The target was a DUF1059 domain-containing protein from Salegentibacter.

Target sequence: MKVYHCRDAGFECKLEIHGDDKEEILRLAEIHALKVHGQEPSDQMREDMERLVRNEKHSPADDVKMNQ

Starting nanobody (VHH), numbered sequentially along the chain: DVQLVESGGGSVQAGGSLRLSCAASGKTFSDYMYGWFRQAPGKEREGVAAGILIYDVTYYADSVKGRFTVSLDNAENTVYLQMNSLKPEDTALYYCAAVDVDRIAILRPEGYDYWGQGTQVTVSS

Structure prediction before any mutation:
């Protein structure tokens, strides 16, 4: 189970996208960013968003250890 | 808050087609994501198809891709599931569900707040 929070991308935005498939989440996040925030899709934006997708079943300690 | 009423279920032979309808009322139709879910006896409820009107996107479980089509009719406040090339494994109670479009849940039953009563689909070989 995975989640993307639009607020983590730096927008004042409460959108949350929950799903099992990271690619489906990212596709919707790109559509939302364009339609709502005027952000054109790019390879860099996709890479940034990929880093923001979280696993909801992972231990919080593991997430902290992988701090980037 | 949102009321959902499914219809269109029934019995059909393998290879046949059915169209399910879900009438939504009580709130603005375009403010919600809508999904179709199904549950067979002894199995967990699973996502089948879903759509979001304002983003013009649809999602499908791998087991139904190419056979099922979800559509949203804003003028009629109705969600449809066209089911073609039906198989015995599609036999289940089919539910319509809704959730606020700010809390999108792609084919995740746990993420939906409003549910219909379900309509039975039975596919015989």
């Amino acid at each position: 189970m995975k989640v993307y929070h639009c607020r983590d991308a730096g927008f004042e935005c409460k959108l949350e996208i929950h799903g099992d498939d990271k690619e489906e989440i990212l596709r919707l996040a790109e559509i939302h960013a364009l339609k709502v925030h005027g952000q054109e899709p790019s390879d860099q934006m996709r890479e940034d968003m990929e880093r923001l997708v979280r696993n909801e079943k992972h231990s919080p300690a593991d997430d902290v250890k992988m701090n980037q | 808050d949102v009321q959902l009423v499914e219809s269109g279920g029934g019995s059909v032979q393998a290879g046949g087609s059915l169209r399910l309808s879900c009438a939504a009322s009580g709130k603005t139709f375009s403010d919600y994501m809508y999904g179709w879910f199904r549950q067979a006896p002894g199995k967990e409820r699973e996502g089948v198809a879903a759509g979001i009107l304002i983003y013009d996107v649809t999602y499908y479980a791998d087991s139904v891709k190419g056979r099922f089509t979800v559509s949203l009719d804003n003028a009629e406040n109705t969600v449809y599931l066209q089911m073609n090339s039906l198989k015995p494994e599609d036999t289940a109670l089919y539910y319509c569900a809704a959730v606020d479009v700010d809390r999108i849940a792609i084919l995740r039953p746990e993420g939906y707040d409003y549910w219909g009563q379900g309509t039975q689909v039975t596919v015989s070989s």

All structures and binding outcomes here were predicted by computer, not measured.

## Y55A

In the starting design, Y55 of the binder's CDR2 lay against target residues L28, I31 and H32 and made a hydrogen bond to H32. The first variant cut it back to alanine.

The result was a large predicted loss, and the starting design remained the running best. The variant could not be placed reliably on the target. Alanine has neither the ring to cover this helical patch nor the hydroxyl to reach the histidine, and either absence may have mattered.

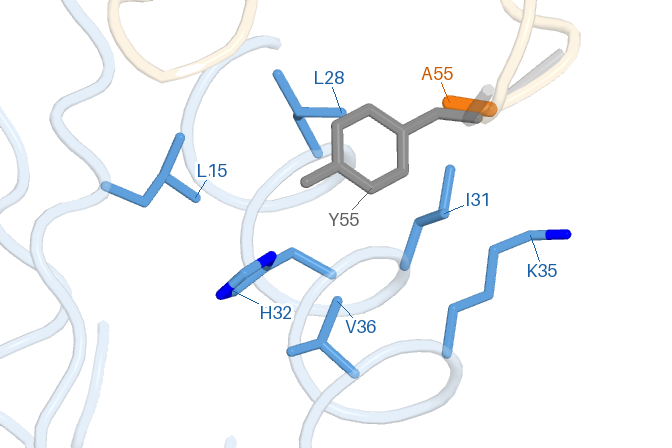
Y55A laid onto the earlier design's pose, with the old side chain in gray, the new one in orange and target residues, including L28, I31 and H32, in blue. The close-ups each come from a single predicted structure, whose polar contacts are dashed; the text goes by what most predictions agree on, which may be fewer bonds.

## I104Q

Binder I104, in CDR3, was changed to glutamine. The isoleucine side chain had touched target L15, I17 and L28, while its backbone formed hydrogen bonds with that of target E16 and H18.

This brought a large predicted loss against the running best, and no dependable bound structure emerged. A likely reason is that a polar amide would have to shed its water among three hydrophobic side chains, with little to bond to in return.

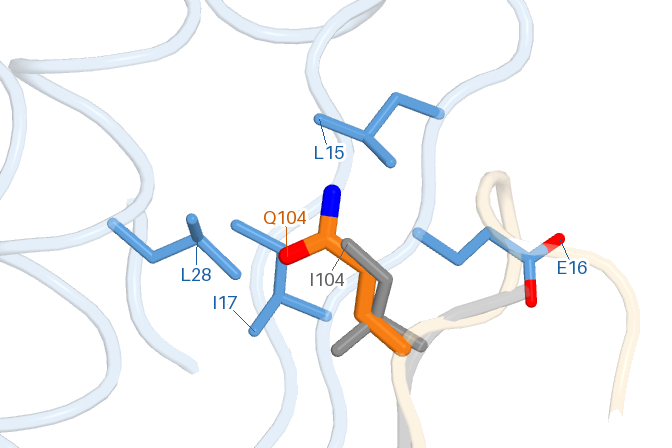
I104Q overlaid on the earlier design's pose, with target L15, E16, I17 and L28.

## Y59D

Aspartate replaced Y59 in the binder's CDR2, where the tyrosine had rested against target E24.

The variant showed a predicted loss and was set aside. D59 put a negative charge close to that of target E24, which probably repelled it. Other contacts shifted too: target L28 now met binder V57 and I106 instead of Y55 and I104, and I106 lost its backbone hydrogen bond with target H18.

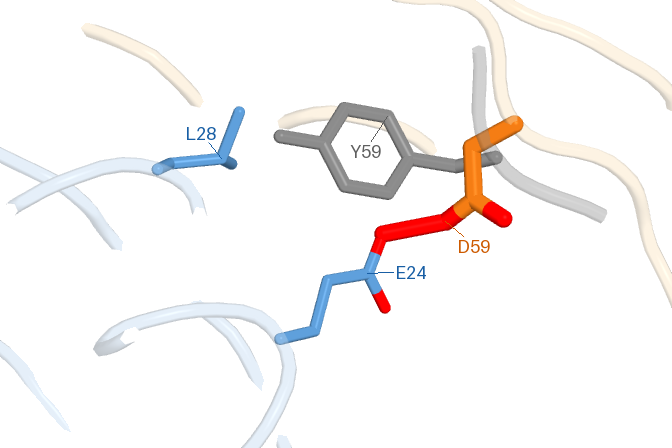
Y59D beside target E24 and L28.

## I104A

This variant shortened binder I104 to alanine, removing most of the CDR3 side chain that touched target L15, I17 and L28.

A large predicted gain followed, and the variant became the running best. A104 kept the backbone hydrogen bonds to target E16 and H18 and still touched I17. In CDR2, the backbone of binder T58 gained a hydrogen bond to target R27, while binder Y59 gained contact with R27 and a hydrogen bond to the backbone of target E24. The smaller residue may have let the nanobody settle with CDR2 closer to the helix. Together with the glutamine result, this suggested a site suited to something both small and nonpolar.

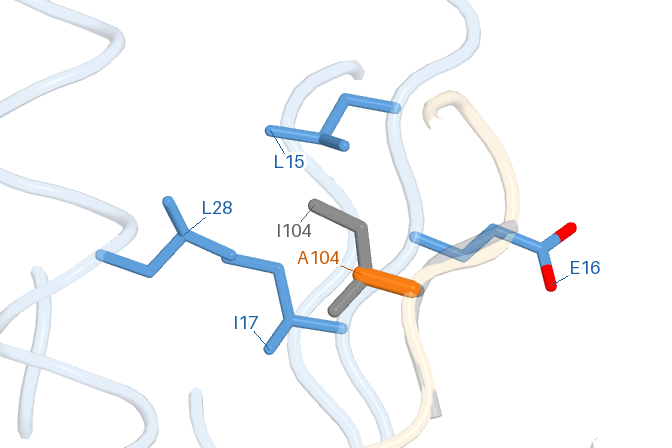
I104A with target L15, E16, I17 and L28.

## V101L

With I104A carried forward, V101 in the binder's CDR3 was enlarged to leucine. The valine had only grazed target L15.

Although chemically modest, the change caused a large predicted loss and was dropped. The variant had no reliable placement on the target, and the faint original contact did not explain so large an effect. One possibility is that the compact, beta-branched valine helped hold CDR3 in shape.

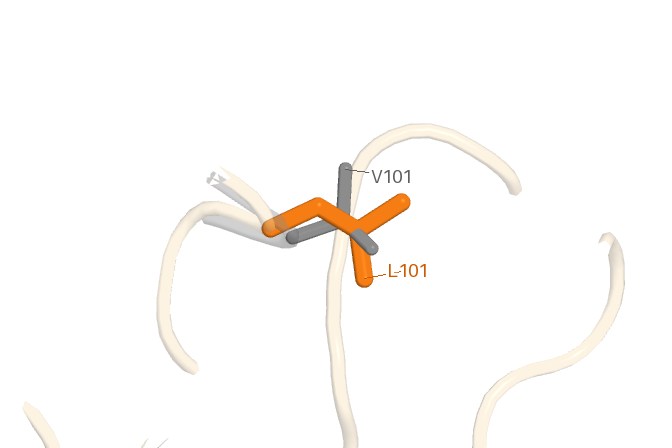
V101L, with no target residue near enough to be drawn.

## A105H

Binder A105, a CDR3 residue in marginal contact with target H18, was changed to histidine.

The outcome was a predicted gain, so A105H joined I104A in the running best. H105 made fuller contact with target H18. Both of its neighbours in the binder already bonded to the backbone of that residue, so the ring probably added contact surface at a spot where the two chains were held in register.

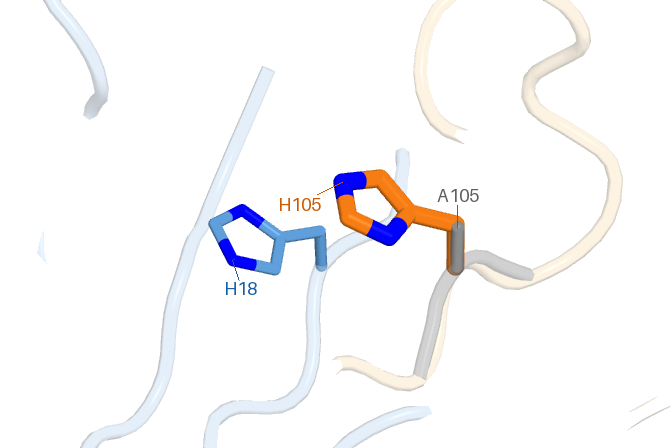
A105H next to target H18, with the old binder laid onto the new pose.

## R108I

Further along CDR3, binder R108 touched target M1 in the running best. This variant exchanged the long, charged side chain for isoleucine.

The exchange gave a predicted gain and was kept alongside I104A and A105H. I108 lay against target M1, H18 and G19. A compact hydrophobic group probably fitted the methionine and the end of the strand better than a flexible arginine, which had formed no salt bridge with the target.

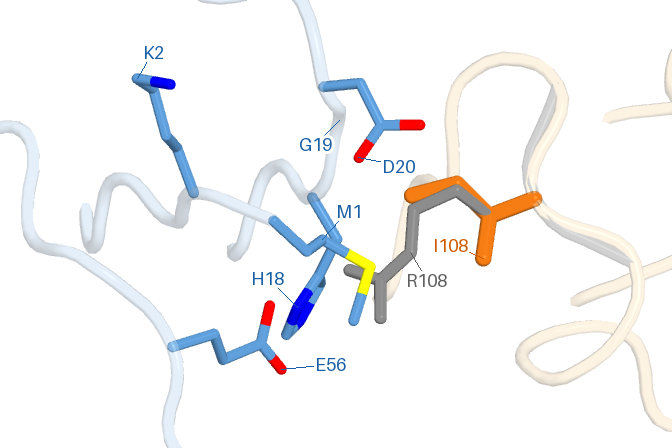
R108I among target residues including M1, H18, G19 and D20.

## Y55R

Arginine was tried in place of binder Y55, whose ring still covered target L28, I31 and H32 and which remained hydrogen-bonded to H32.

Relative to the running best this was a large predicted loss, with no trustworthy model of the complex. Arginine is long and can donate hydrogen bonds, but it brings a charge to a largely hydrophobic patch. Since alanine had also fared badly, the tyrosine's aromatic ring and hydroxyl seemed particularly well matched to this site.

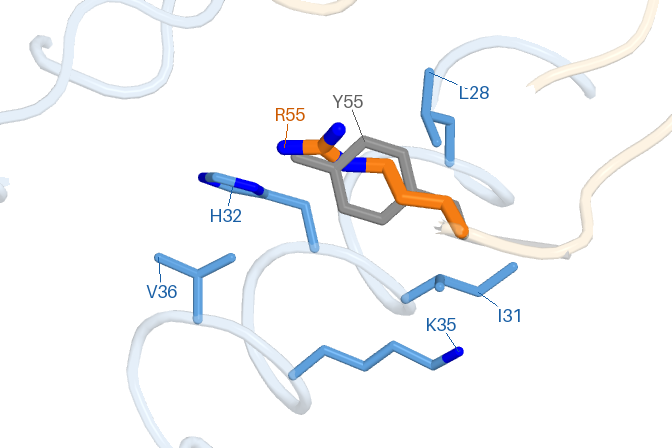
Y55R superimposed on the earlier design's pose, with target L28, I31, H32, K35 and V36.

## T58R

T58 in the binder's CDR2, which bonded to target R27 through its backbone, was changed to arginine.

Predicted binding was essentially unchanged, and the running best stood. R58 made the same hydrogen bond. Because that bond used the main chain, the larger, charged side chain probably had little part in the interface.

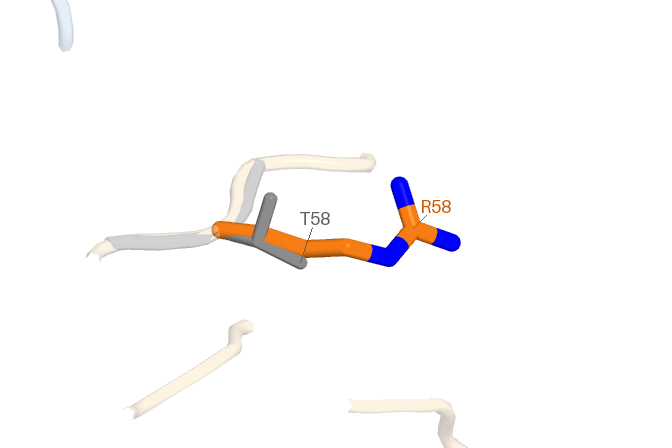
T58R, with no target residue within drawing distance.

## I106L

Binder I106 in CDR3 sat against target I17, E24 and I25 and shared a backbone hydrogen bond with target H18. It was replaced by its isomer, leucine.

There was neither a predicted gain nor a predicted loss, and isoleucine stayed. L106 retained all of those contacts, although binder Y59 lost its hydrogen bond to the backbone of target E24. This site between strand and helix appeared to accept either branching pattern in an aliphatic side chain of this size.

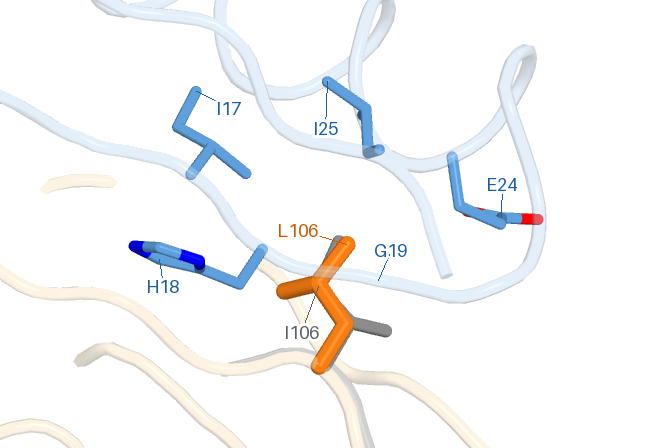
I106L with target I17, H18, G19, E24 and I25.

## T58Q

This variant put glutamine, a longer neutral polar residue, at binder T58. The threonine's only link to the target had been its backbone bond to R27.

The prediction came out level with the running best, and the change was not retained. Q58 preserved the bond, consistent with a position that contributed through its main chain.

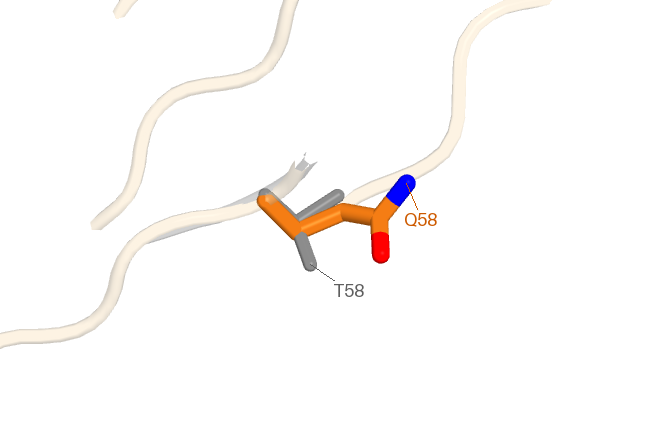
T58Q, with no target residue close enough to appear.

## I106F

Phenylalanine took the place of binder I106, putting an aromatic ring where isoleucine had met target I17, E24 and I25 and bonded to the backbone of target H18.

A predicted loss resulted, leaving the running best as it was. F106 reached further across the target, adding contacts with H18, G19 and L28, but its backbone hydrogen bond was gone. Binder T58 also lost its bond to target R27, and binder Y59 lost both its bond and its packing with target E24. The ring probably wedged the partners out of alignment, at a cost that its extra contacts did not repay.

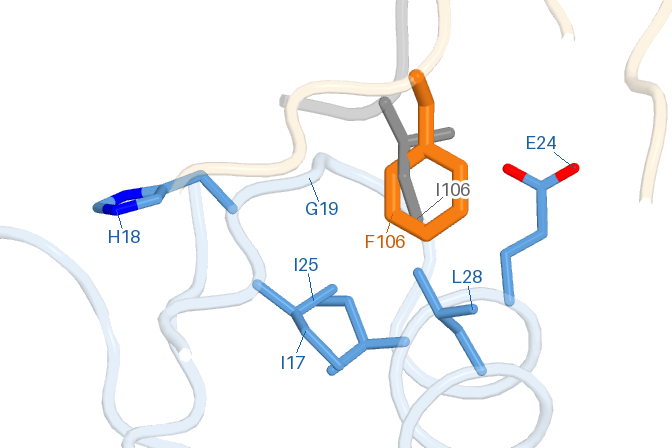
I106F with target I17, H18, G19, E24, I25 and L28.

## D56E

Binder D56 in CDR2 had no consistent contact with the target. Changing it to glutamate kept the charge and lengthened the side chain by a methylene group.

Predicted binding stayed about the same, so aspartate was retained. E56 just brushed target K35. The charges were complementary, but so glancing an encounter, probably exposed to water, would be expected to add little.

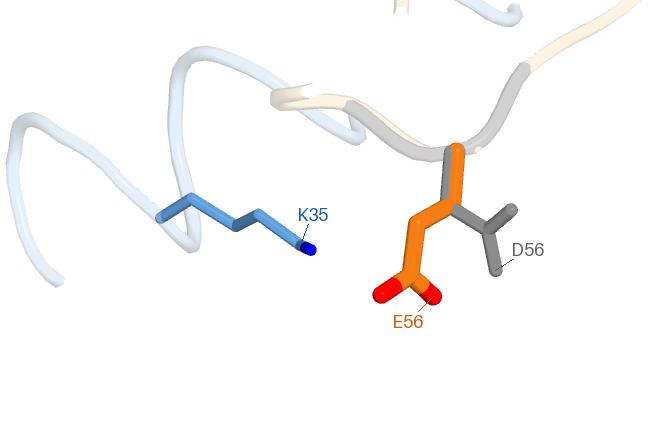
D56E near target K35.

## T58S

Binder T58 was trimmed to serine, removing a methyl group from the residue whose backbone bonded to target R27.

This made no appreciable difference to the prediction, and the running best kept threonine. S58 also held the backbone bond. With arginine, glutamine and serine all behaving alike, side-chain size and charge seemed to matter little here.

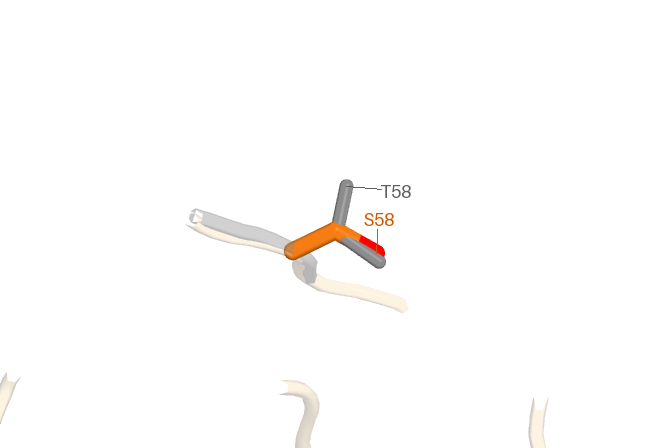
T58S, with no target residue lying near enough to show.

## V57W

In CDR2, binder V57 touched I31 on the target helix. It was changed to the much larger tryptophan.

The variant roughly matched the running best in predicted binding and was not carried forward. W57 contacted both L28 and I31 of the target, but binder Y59 lost its contact with target R27 and its hydrogen bond to the backbone of target E24. The added hydrophobic contact may have been offset by that disturbance nearby.

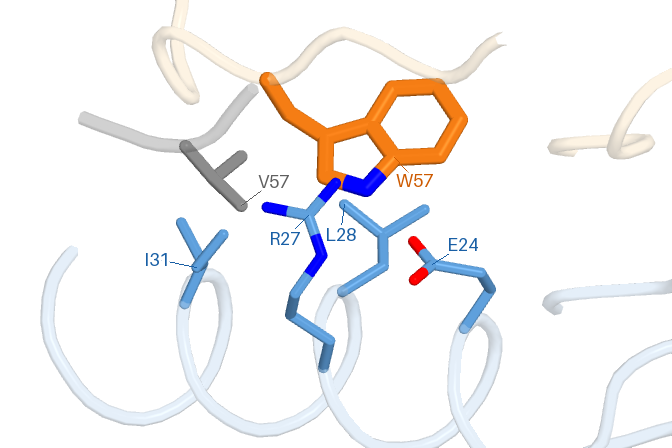
V57W with target E24, R27, L28 and I31.

## D102N

Asparagine replaced binder D102 in CDR3, removing the charge while keeping a similar shape. In the running best, the aspartate shared a backbone hydrogen bond with target E16.

The predicted effect was neutral, and D102 stayed. N102 kept the backbone bond. A salt bridge from D102 to target K14, present in the starting design, was already absent from the running best, which may explain why the charge was dispensable.

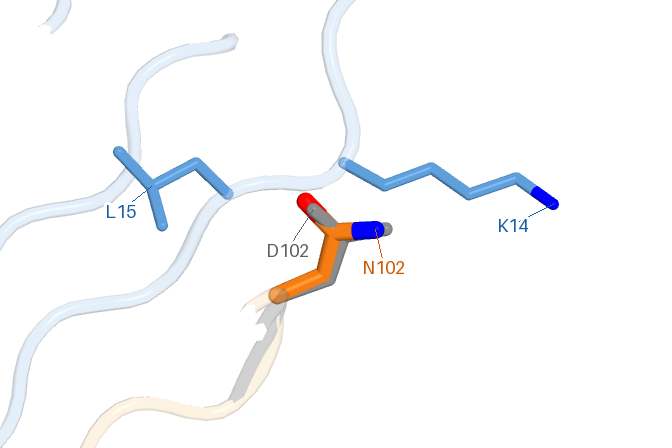
D102N beside target K14 and L15.

## D102E

Binder D102, bonded through its backbone to target E16, was lengthened to glutamate with its charge intact.

No clear predicted gain or loss appeared, and the running best was unchanged. E102 maintained the backbone bond and reached target K14, though without forming a salt bridge. As with asparagine, the main chain seemed to supply what mattered at this position.

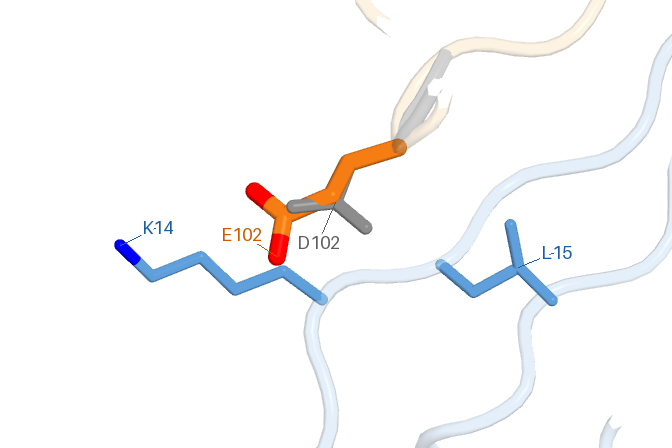
D102E beside target K14 and L15.

## The final design and what the target favored

The best design overall carried I104A, A105H and R108I, all in CDR3. It showed a large predicted gain over the starting nanobody, and its interface was modelled with confidence.

Final sequence: DVQLVESGGGSVQAGGSLRLSCAASGKTFSDYMYGWFRQAPGKEREGVAAGILIYDVTYYADSVKGRFTVSLDNAENTVYLQMNSLKPEDTALYYCAAVDVDRAHILIPEGYDYWGQGTQVTVSS

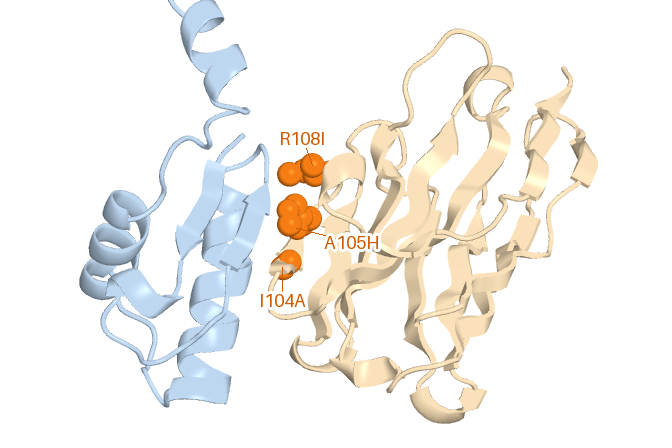
The whole final complex, with the target in pale blue, the binder in pale orange and the side chains changed by I104A, A105H and R108I as orange spheres.

The predictions favored a binder that paired its CDR3 backbone with the target strand at E16 and H18, using binder positions 102, 104 and 106. Along that stretch they preferred a small nonpolar alanine at 104, histidine at 105 against target H18, and isoleucine or leucine at 106 against target I17, E24 and I25. At binder position 108, hydrophobic isoleucine suited target M1, H18 and G19 better than arginine did.

On the target helix, the predictions favored keeping both CDR2 tyrosines: Y55 against target L28, I31 and H32, and Y59 against target E24 and R27. Binder I52 and V57 added hydrophobic contact with target L28 and I31 respectively, though I52 was never varied and tryptophan at 57 offered no advantage. Binder positions 58 and 102 bonded through their backbones and tolerated every side chain tried, and position 56 accepted either acidic residue.

The binder changes that the predictions argued against were alanine or arginine in place of Y55, an acidic residue at 59 next to target E24, polar glutamine at 104, a bulky ring at 106, and leucine in place of V101. Broader contact from a single side chain was not enough, and the favored residues were those that let the CDR3 backbone pairing and the CDR2 helix contacts form together.